# Tuning a minibinder against adenylate kinase

The target is adenylate kinase from Candidatus Hepatoplasma crinochetorum: MINIFLGAPGTGKGTVSYLLKKNCNYKHLSTGNIFRNITKRNTQIAKKVRDILKKGELVDDQLTFKVLLEDLEKYNLKKDNIILDGYPRNINQAEILLEYFNRHYKDLKISVINFKLPESVIIERLTNRLICPKCGKSYHKIFFELKPQKEWYCDDDGTKLIQREDDKIKSIKKRLEIYNKETKPLIKYFTNRDILINVDVNDSSEEVYKKVFEKCQN

The starting binder has 67 residues: SEEIVLARAAASMQAPGDGLDILDEVPGEDYPALRDLLIRMRANGNDYQRLQINYMIELVEARIRRQ

Structure prediction before any mutation:
């Protein structure tokens, strides 16, 4: 089964994916992570990607999907629970994905989990987010359940907490603009195909994780 | 190295709005080459790709300034 995760920056997709992988044996495929390691591969697809990038060209959506397939088909798609993150990113990619699976895996269940959160809450969460640069644990400046015990220091290792460079208001607005223009149209696209499941993620990470797990089981 | 620069440029196009994580583990000496590659890619991108590429260039340039 494939579970596509959609959501704007700051909706908690990464945390939920981590918890599902850790606690429920879900397989997390991230196109960002796949491409970070693409030049280490010795496949003909990877050689083609390398050559395109050396020319300053972009990898098109068909080749991007072929790169994804090299990793995706290592799993048993009938038995494994797969989180797909970062693909599809736009409608053309979604069409390529759905056409391929309709042709080659016609009984495969595909669900799209949309992490739904108002933009004002996204901005509030990201502008108040603190992270440990050593272990990656996330905190909140104000919300007492997520505040560090010692202000500005990680509870686990004592490292000074930081605000990410891209959690500043100017950067948050650019990240949302990119998402709203390119990726947000997928919500309507998948709704029209009756595979979109909306999840209200205006809740704690633990409660959101429980909601998402229940939706992915069925 | 060239391999890191190429891989991170490719990955930056796959993670809209999450570009800062792409820069993790990139050696500081590679940031100028990454910026220059992103600039070349921008010339070949459509309007949506250019939004993401411009955002990535801003992040890389901020990292260069902090060195």
């Amino acid at each position: 089964m494939i579970n596509i995760f959609l959501g704007a920056p700051g909706t908690g997709k990464g945390t939920v994916s981590y918890l599902l992988k850790k606690n429920c044996n879900y397989k997390h495929l991230s196109t960002g992570n796949i491409f970070r390691n693409i030049t280490k591969r010795n496949t003909q697809i990877a050689k083609k990607v390398r050559d395109i990038l050396k020319k300053g060209e972009l990898v098109d959506d068909q080749l991007t999907f072929k790169v994804l397939l090299e990793d995706l088909e290592k799993y048993n798609l009938k038995k494994d629970n797969i989180i797909l993150d970062g693909y599809p990113r736009n409608i053309n990619q979604a069409e390529i994905l759905l056409e391929y699976f309709n042709r080659h895996y016609k009984d495969l269940k595909i669900s799209v989990i949309n992490f739904k959160l108002p933009e004002s809450v996204i901005i509030e969460r990201l502008t108040n987010r603190l992270i440990c640069p050593k272990c990656g644990k996330s905190y909140h400046k104000i919300f007492f359940e997520l505040k560090p015990q010692k202000e500005w220091y990680c509870d686990d290792d004592g490292t000074k907490l930081i605000q990410r460079e891209d959690d500043k208001i100017k950067s948050i607005k650019k990240r949302l603009e990119i998402y709203n223009k390119e990726t947000k149209p997928l919500i309507k696209y998948f709704t029209n195909r009756d595979i979109l499941i909306n999840v209200d993620v205006n809740d704690s990470s633990e409660e959101v994780y429980k909601k998402v797990f229940e939706k992915c089981q069925n | 190295s060239e391999e890191i620069v190429l891989a991170r440029a490719a990955a930056s196009m796959q993670a809209p709005g999450d570009g800062l994580d792409i820069l993790d583990e990139v050696p500081g000496e590679d940031y100028p080459a990454l910026r220059d590659l992103l600039i070349r890619m921008r010339a070949n991108g459509n309007d949506y790709q250019r939004l993401q590429i411009n955002y990535m260039i801003e992040l890389v340039e901020a990292r260069i300034r902090r060195q």

Binder helix 1 lies against the target's Phe35, Arg36, Thr39 and Leu53. Helix 2 reaches the target's Arg164 to Asp166, helix 3 its loop around Gly56, and helix 4 its helix carrying Lys174 and Lys181.

All structures and outcomes here come from computation, with nothing measured. Each round makes two substitutions in the parent sequence, the best binder so far, and both are discarded unless the pair improves on it.

## Round 1

Glutamine 14, which rests on the target's Thr31 and Phe35, changes to asparagine, and aspartate 24, which grazes target Arg36, to tyrosine. Predicted binding is weaker. Tyr24 finds no steady partner. Asn14 keeps Phe35 and forms a backbone hydrogen bond to target Arg89, but seems too short to reach Thr31.

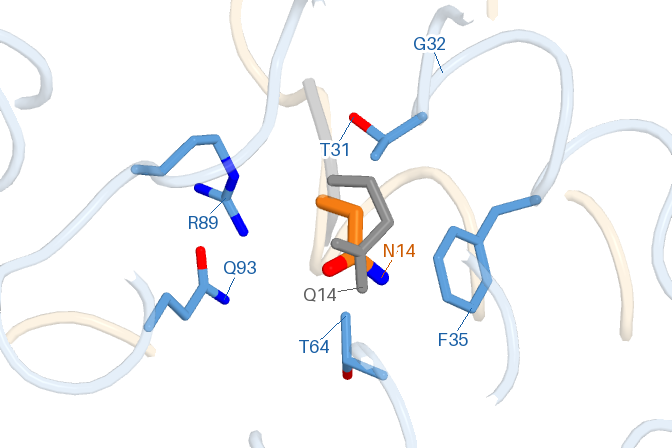
Glutamine 14 to asparagine near target Thr31, Phe35 and Arg89, with the old side chain gray, the new orange and target residues blue. In every panel, a dashed line is a polar contact in that particular model; a bond that most other predictions lack is treated as absent in the text.

## Round 2

Arginine 8 changes to methionine and leucine 51 to glutamate. The arginine hydrogen-bonds to the backbone of target Arg36, close to its positive charge; the leucine skims target Glu177, Ile178 and Lys181. The design is predicted to bind more tightly and becomes the parent sequence.

Met8 lies against Arg36 without repelling it, and binder Glu25 gains a salt bridge there. Glu51 pairs with target Lys174 and Lys181, despite the nearby Glu177. Better charge matching at either site could explain the gain.

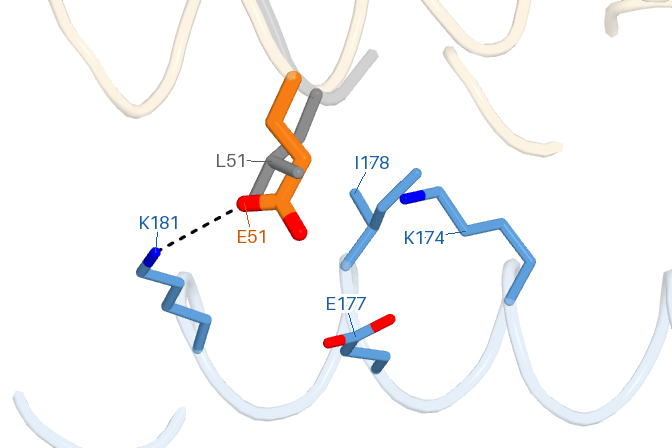
Leucine 51 to glutamate among target Lys174, Glu177, Ile178 and Lys181.

## Round 3

Alanine 7 changes to proline and methionine 8 to tyrosine; both originals touch target Arg36. The variant scores below the parent sequence. Pro7 contacts Arg36 and target Thr39, while Tyr8 has no lasting contact. Proline lacks a backbone hydrogen-bond donor and may also disturb helix 1.

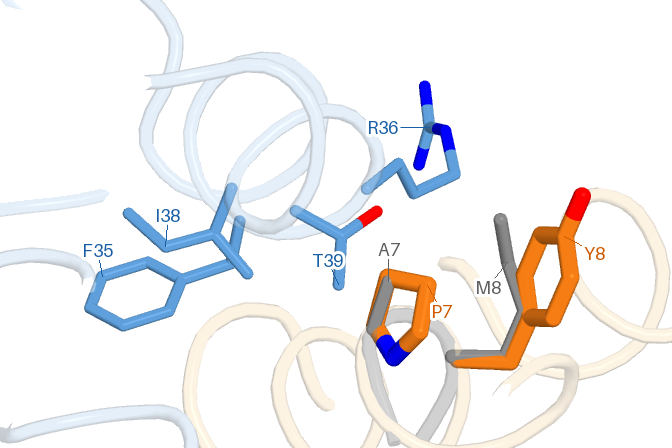
Alanine 7 to proline and methionine 8 to tyrosine beside target Arg36 and Thr39.

## Round 4

Leucine 6, against the target's Leu53 and Lys54, changes to isoleucine, and isoleucine 53, brushing target Leu58, to histidine. Predicted binding is far weaker. Ile6 keeps both partners and adds target Thr39, though binder Glu3 loses its hydrogen bond there. His53 remains marginal, and the contacts do not explain so large a drop.

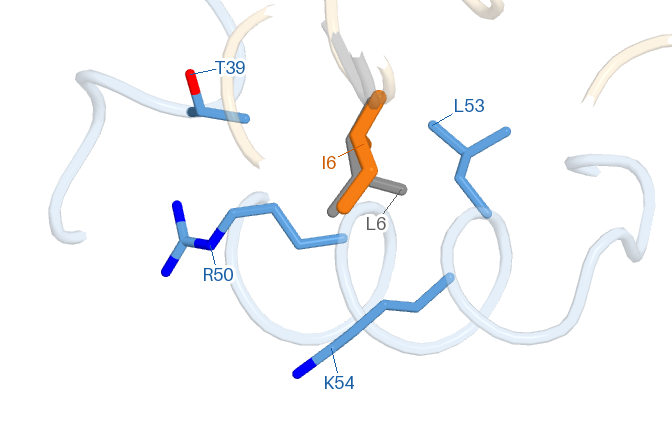
Leucine 6 to isoleucine near target Thr39, Leu53 and Lys54.

## Round 5

Alanine 7, touching target Arg36, changes to serine, and glutamine 49, touching target Leu58, to glutamate. Predicted binding is stronger, making this the new parent sequence.

Ser7 hydrogen-bonds to the backbone of Arg36, while Glu49 stays against Leu58. Binder Gln14 also gains hydrogen bonds to target Thr31 and Arg89. Serine plausibly adds a polar contact with little bulk, although the glutamate may contribute too.

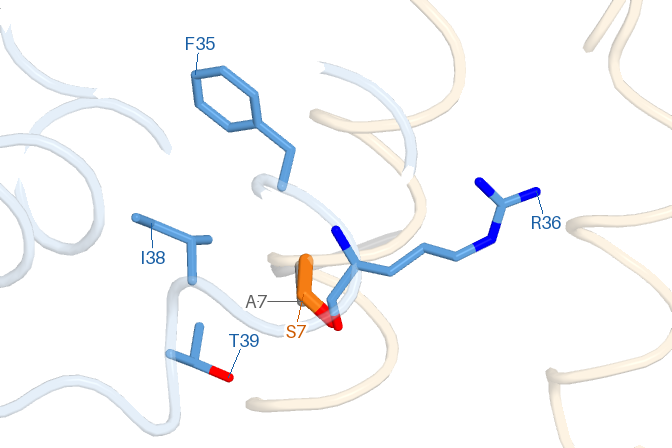
Alanine 7 to serine beside target Phe35, Arg36 and Thr39.

## Round 6

Proline 16 and aspartate 21 each change to glutamine. The proline rests on target Arg89, and the aspartate now pairs with target Arg36. This design is predicted to bind more weakly. Gln16 adds target Tyr179, but Gln21 has no partner. Losing the salt bridge, or proline's rigidity in the loop, may be responsible.

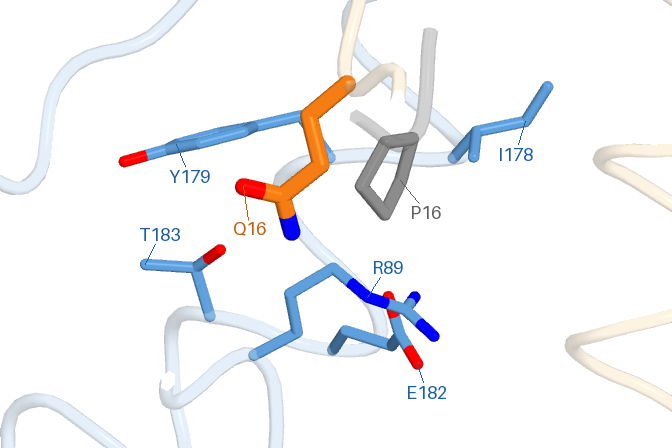
Proline 16 to glutamine near target Arg89 and Tyr179.

## Round 7

Serine 7, hydrogen-bonded to target Arg36, changes to valine, and alanine 11, against target Phe35 and Arg36, to histidine. The pair scores far below the parent sequence. Neither new residue holds a contact, and binder Met8 leaves Arg36 too. Larger side chains probably keep this face of the helix from settling.

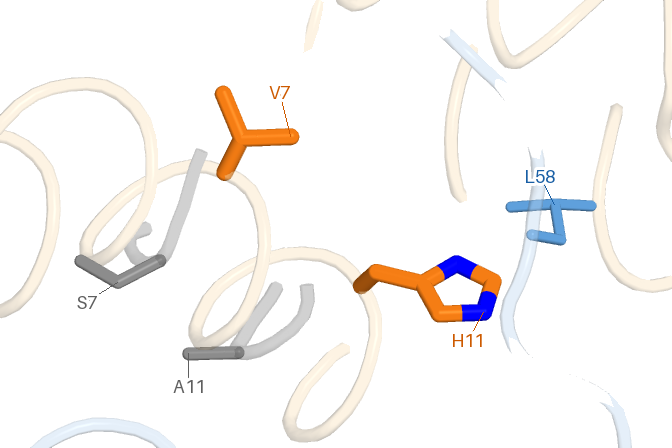
Serine 7 to valine and alanine 11 to histidine, with the old binder overlaid on the new pose and target Leu58 shown.

## Round 8

Glutamate 3, whose backbone hydrogen-bonds to target Thr39, changes to lysine, and isoleucine 4, without a regular partner, to leucine. Predicted binding is weaker. Lys3 retains the Thr39 contacts and Leu4 makes none, so nothing local explains the result.

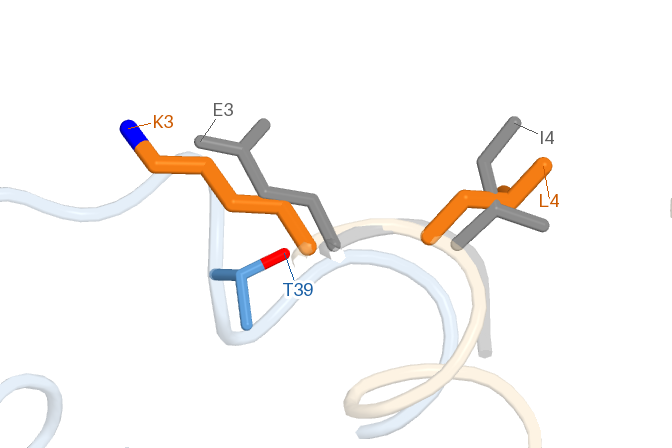
Glutamate 3 to lysine and isoleucine 4 to leucine near target Thr39.

## Round 9

Leucine 6, on target Leu53 and Lys54, changes to valine, and glutamate 51, bridging target Lys174 and Lys181, to aspartate. The variant is predicted to bind more weakly. Val6 trades Lys54 for target Thr39, and Asp51 pairs only with Lys181. Both shorter side chains appear to lack reach.

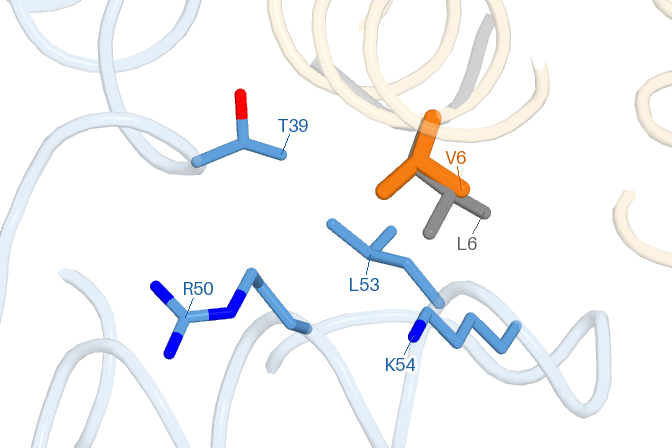
Leucine 6 to valine near target Thr39, Leu53 and Lys54.

## Round 10

Leucine 6, still on target Leu53 and Lys54, changes to tyrosine, and leucine 20, lying along target Arg164 to Asp166, to threonine. The result scores below the parent sequence. Tyr6 keeps both partners; Thr20 hydrogen-bonds to Asp166 but leaves Glu165. The ring may shift helix 1, since binder Glu3 and Ser7 lose their original hydrogen bonds.

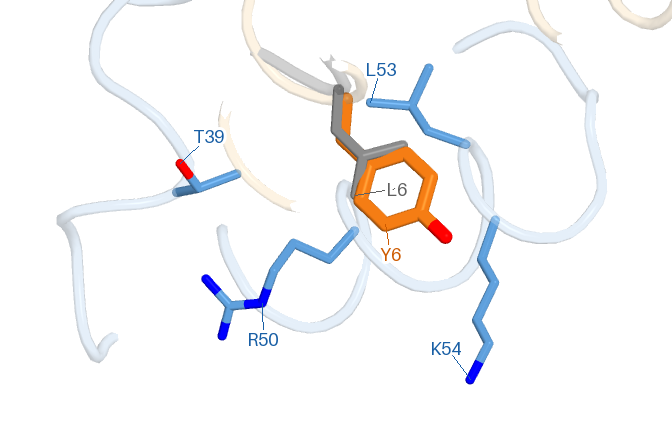
Leucine 6 to tyrosine beside target Leu53 and Lys54.

## Round 11

Glutamate 2 changes to arginine and arginine 40 to lysine. Both originals graze target Lys54, and the arginine also target Gly56. Predicted binding is weaker. Arg2 makes no stable contact, while Lys40 settles against target Lys55 and Gly56. Reversing the charge at position 2 may be unfavorable near these lysines.

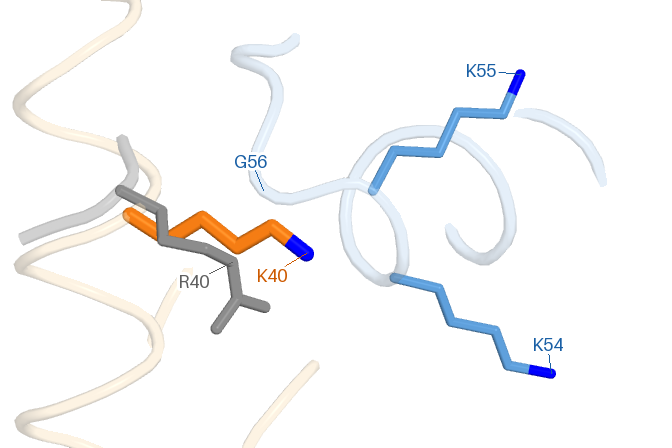
Arginine 40 to lysine near target Lys54, Lys55 and Gly56.

## Round 12

Methionine 41 changes to tyrosine and glutamate 51 to asparagine. The methionine touches target Gly56 and Leu58, with a backbone hydrogen bond to Gly56; the glutamate bridges target Lys174 and Lys181. The design is predicted to bind more weakly.

Tyr41 touches more of the loop but hydrogen-bonds to the backbone of target Leu53 instead. Neutral Asn51 keeps only a hydrogen bond to Lys174, so the lost salt bridges are a likely cost.

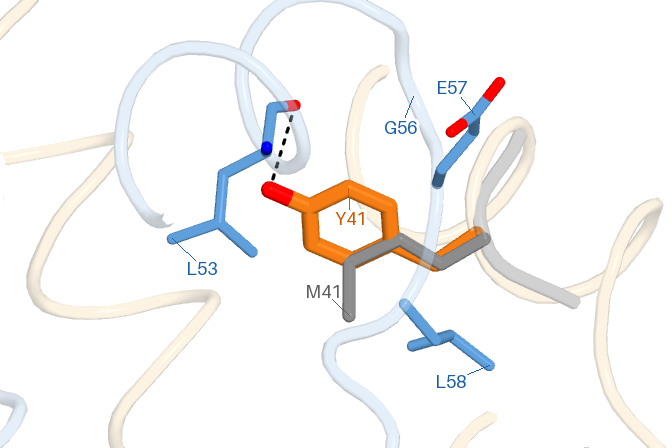
Methionine 41 to tyrosine against target Leu53, Gly56 and Leu58.

## Round 13

Glutamate 25, paired with target Arg36, changes to alanine, and tyrosine 48, on target Lys181 and Glu182, to isoleucine. Predicted binding is about the same, so the parent sequence stays. Ala25 loses the salt bridge and Ile48 only skims Glu182, suggesting that neither original contact is essential.

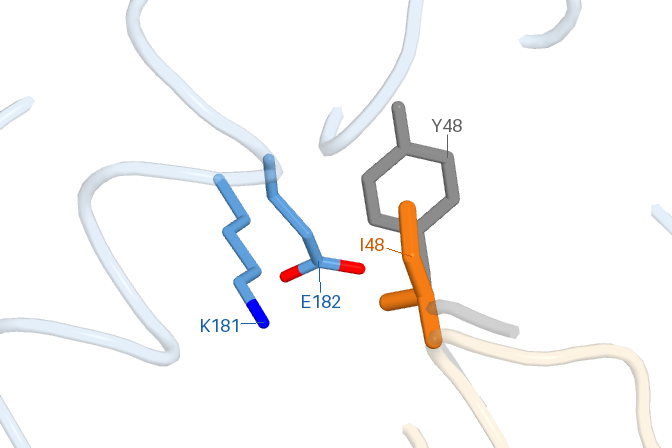
Tyrosine 48 to isoleucine near target Lys181 and Glu182.

## Round 14

Arginine 40, grazing target Lys54 and Gly56, and arginine 63, paired with target Glu165, each change to phenylalanine. The variant scores far below the parent sequence. Phe40 lies on target Lys55 and Gly56, but Phe63 has no partner. Trading a salt bridge for an unengaged hydrophobic ring is a plausible cause.

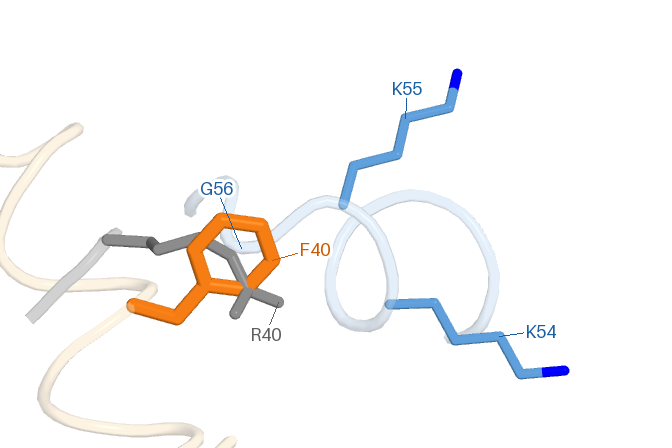
Arginine 40 to phenylalanine near target Lys55 and Gly56.

## Round 15

Glutamate 2 changes to leucine and alanine 15 to tryptophan. The originals lightly touch target Lys54 and Arg89, respectively. Predicted binding is much weaker. Leu2 stays peripheral, while Trp15 presses on target Gly86 and Arg89. Its bulk may displace the binder, whose Asp21 lets go of target Arg36 and whose Met41 leaves target Leu58.

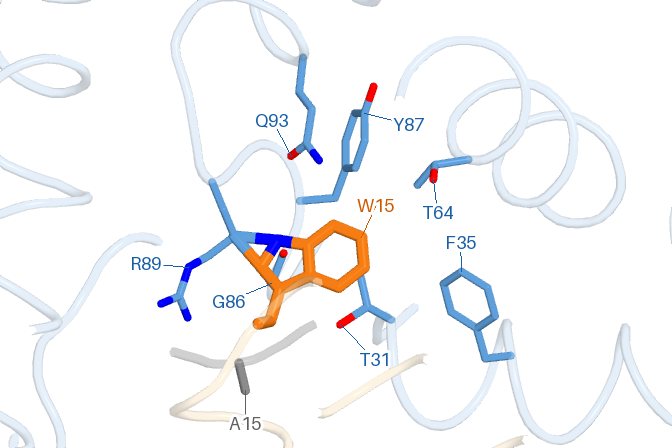
Alanine 15 to tryptophan near target Gly86 and Arg89.

## Round 16

Serine 7, hydrogen-bonded to target Arg36, changes to glutamate, and glutamine 14, hydrogen-bonded to target Thr31 and Arg89, to leucine. This design is predicted to bind far more weakly.

Glu7 bonds to target Thr39. Leu14 touches target Phe35 and Thr64 and keeps only a backbone bond to Arg89. Binder Ala11 leaves Phe35, hinting that the new contacts come at the expense of helix 1's fit.

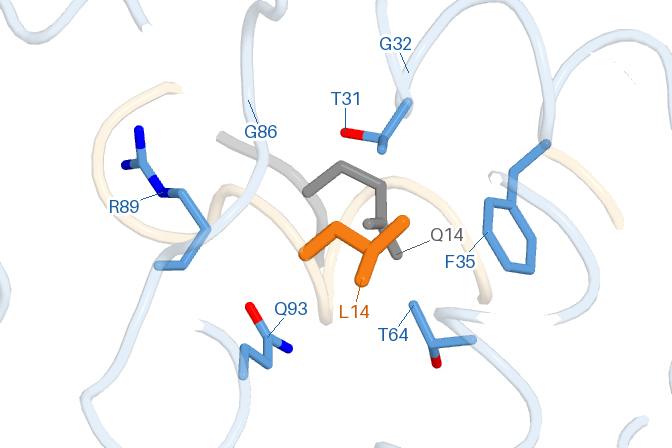
Glutamine 14 to leucine among target Thr31, Phe35, Thr64 and Arg89.

## Round 17

Leucine 20, along target Arg164 to Asp166, changes to glutamate, and tyrosine 48, on target Lys181 and Glu182, to leucine. The pair scores roughly level with the parent sequence, which is kept. Leu48 retains Glu182, and Glu20 sits near the like-charged Asp166. A new salt bridge from binder Asp21 to Arg164 may offset that repulsion.

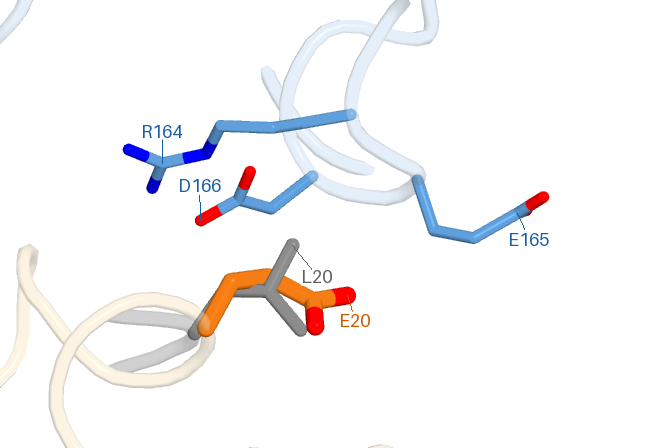
Leucine 20 to glutamate beside target Arg164, Glu165 and Asp166.

## Round 18

Leucine 6, on target Leu53 and Lys54, changes to methionine, and methionine 41, on target Gly56 and Leu58, to arginine. Predicted binding is far weaker. The binder has no reliable modelled position, so its contacts cannot be read. A charge beside hydrophobic Leu58 could be costly, but either substitution may be responsible.

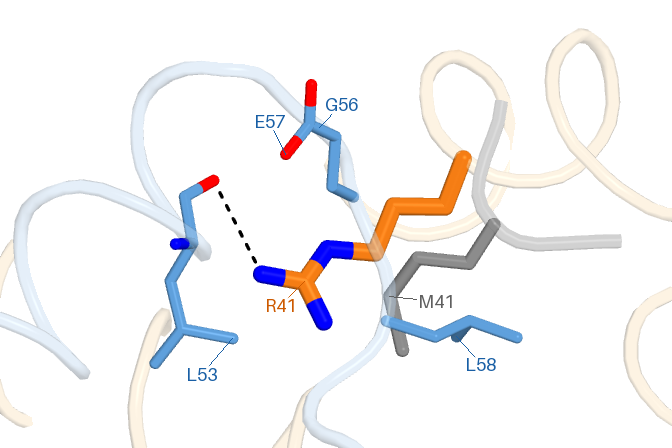
Methionine 41 to arginine near target Leu53, Gly56 and Leu58.

## What the target wants

The best design comes from round 5 and carries Ser7, Met8, Glu49 and Glu51. Its interface is confidently modelled, and it is predicted to bind more tightly than the start.

Its sequence is: SEEIVLSMAAASMQAPGDGLDILDEVPGEDYPALRDLLIRMRANGNDYEREQINYMIELVEARIRRQ

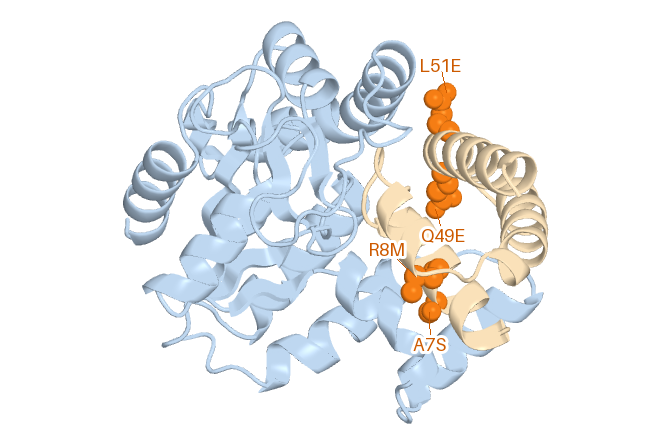
The final complex, with the target pale blue, the binder pale orange and side chains that differ from the start as orange spheres.

Because substitutions come in pairs, individual preferences are inferences. On binder helix 1, the predictions favor leucine at 6, small residues at 7 and 11, uncharged methionine at 8 and glutamine at 14, fitted along the target's Thr31 to Thr39 stretch and Leu53. They also favor a small residue at binder position 15 and methionine at 41 against target Gly56 and Leu58.

Around this core, the predictions favor complementary charges: binder Asp21 near target Arg36, binder Glu51 reaching target Lys174 and Lys181, and binder Arg63 at target Glu165. Binder positions 25 and 48 look tolerant, as does 20 in one pairing. They argue against bulk at binder positions 7, 11 and 15, shortening 14 or 51, and replacing Leu6 or Met41, even when the replacement touches more of the target.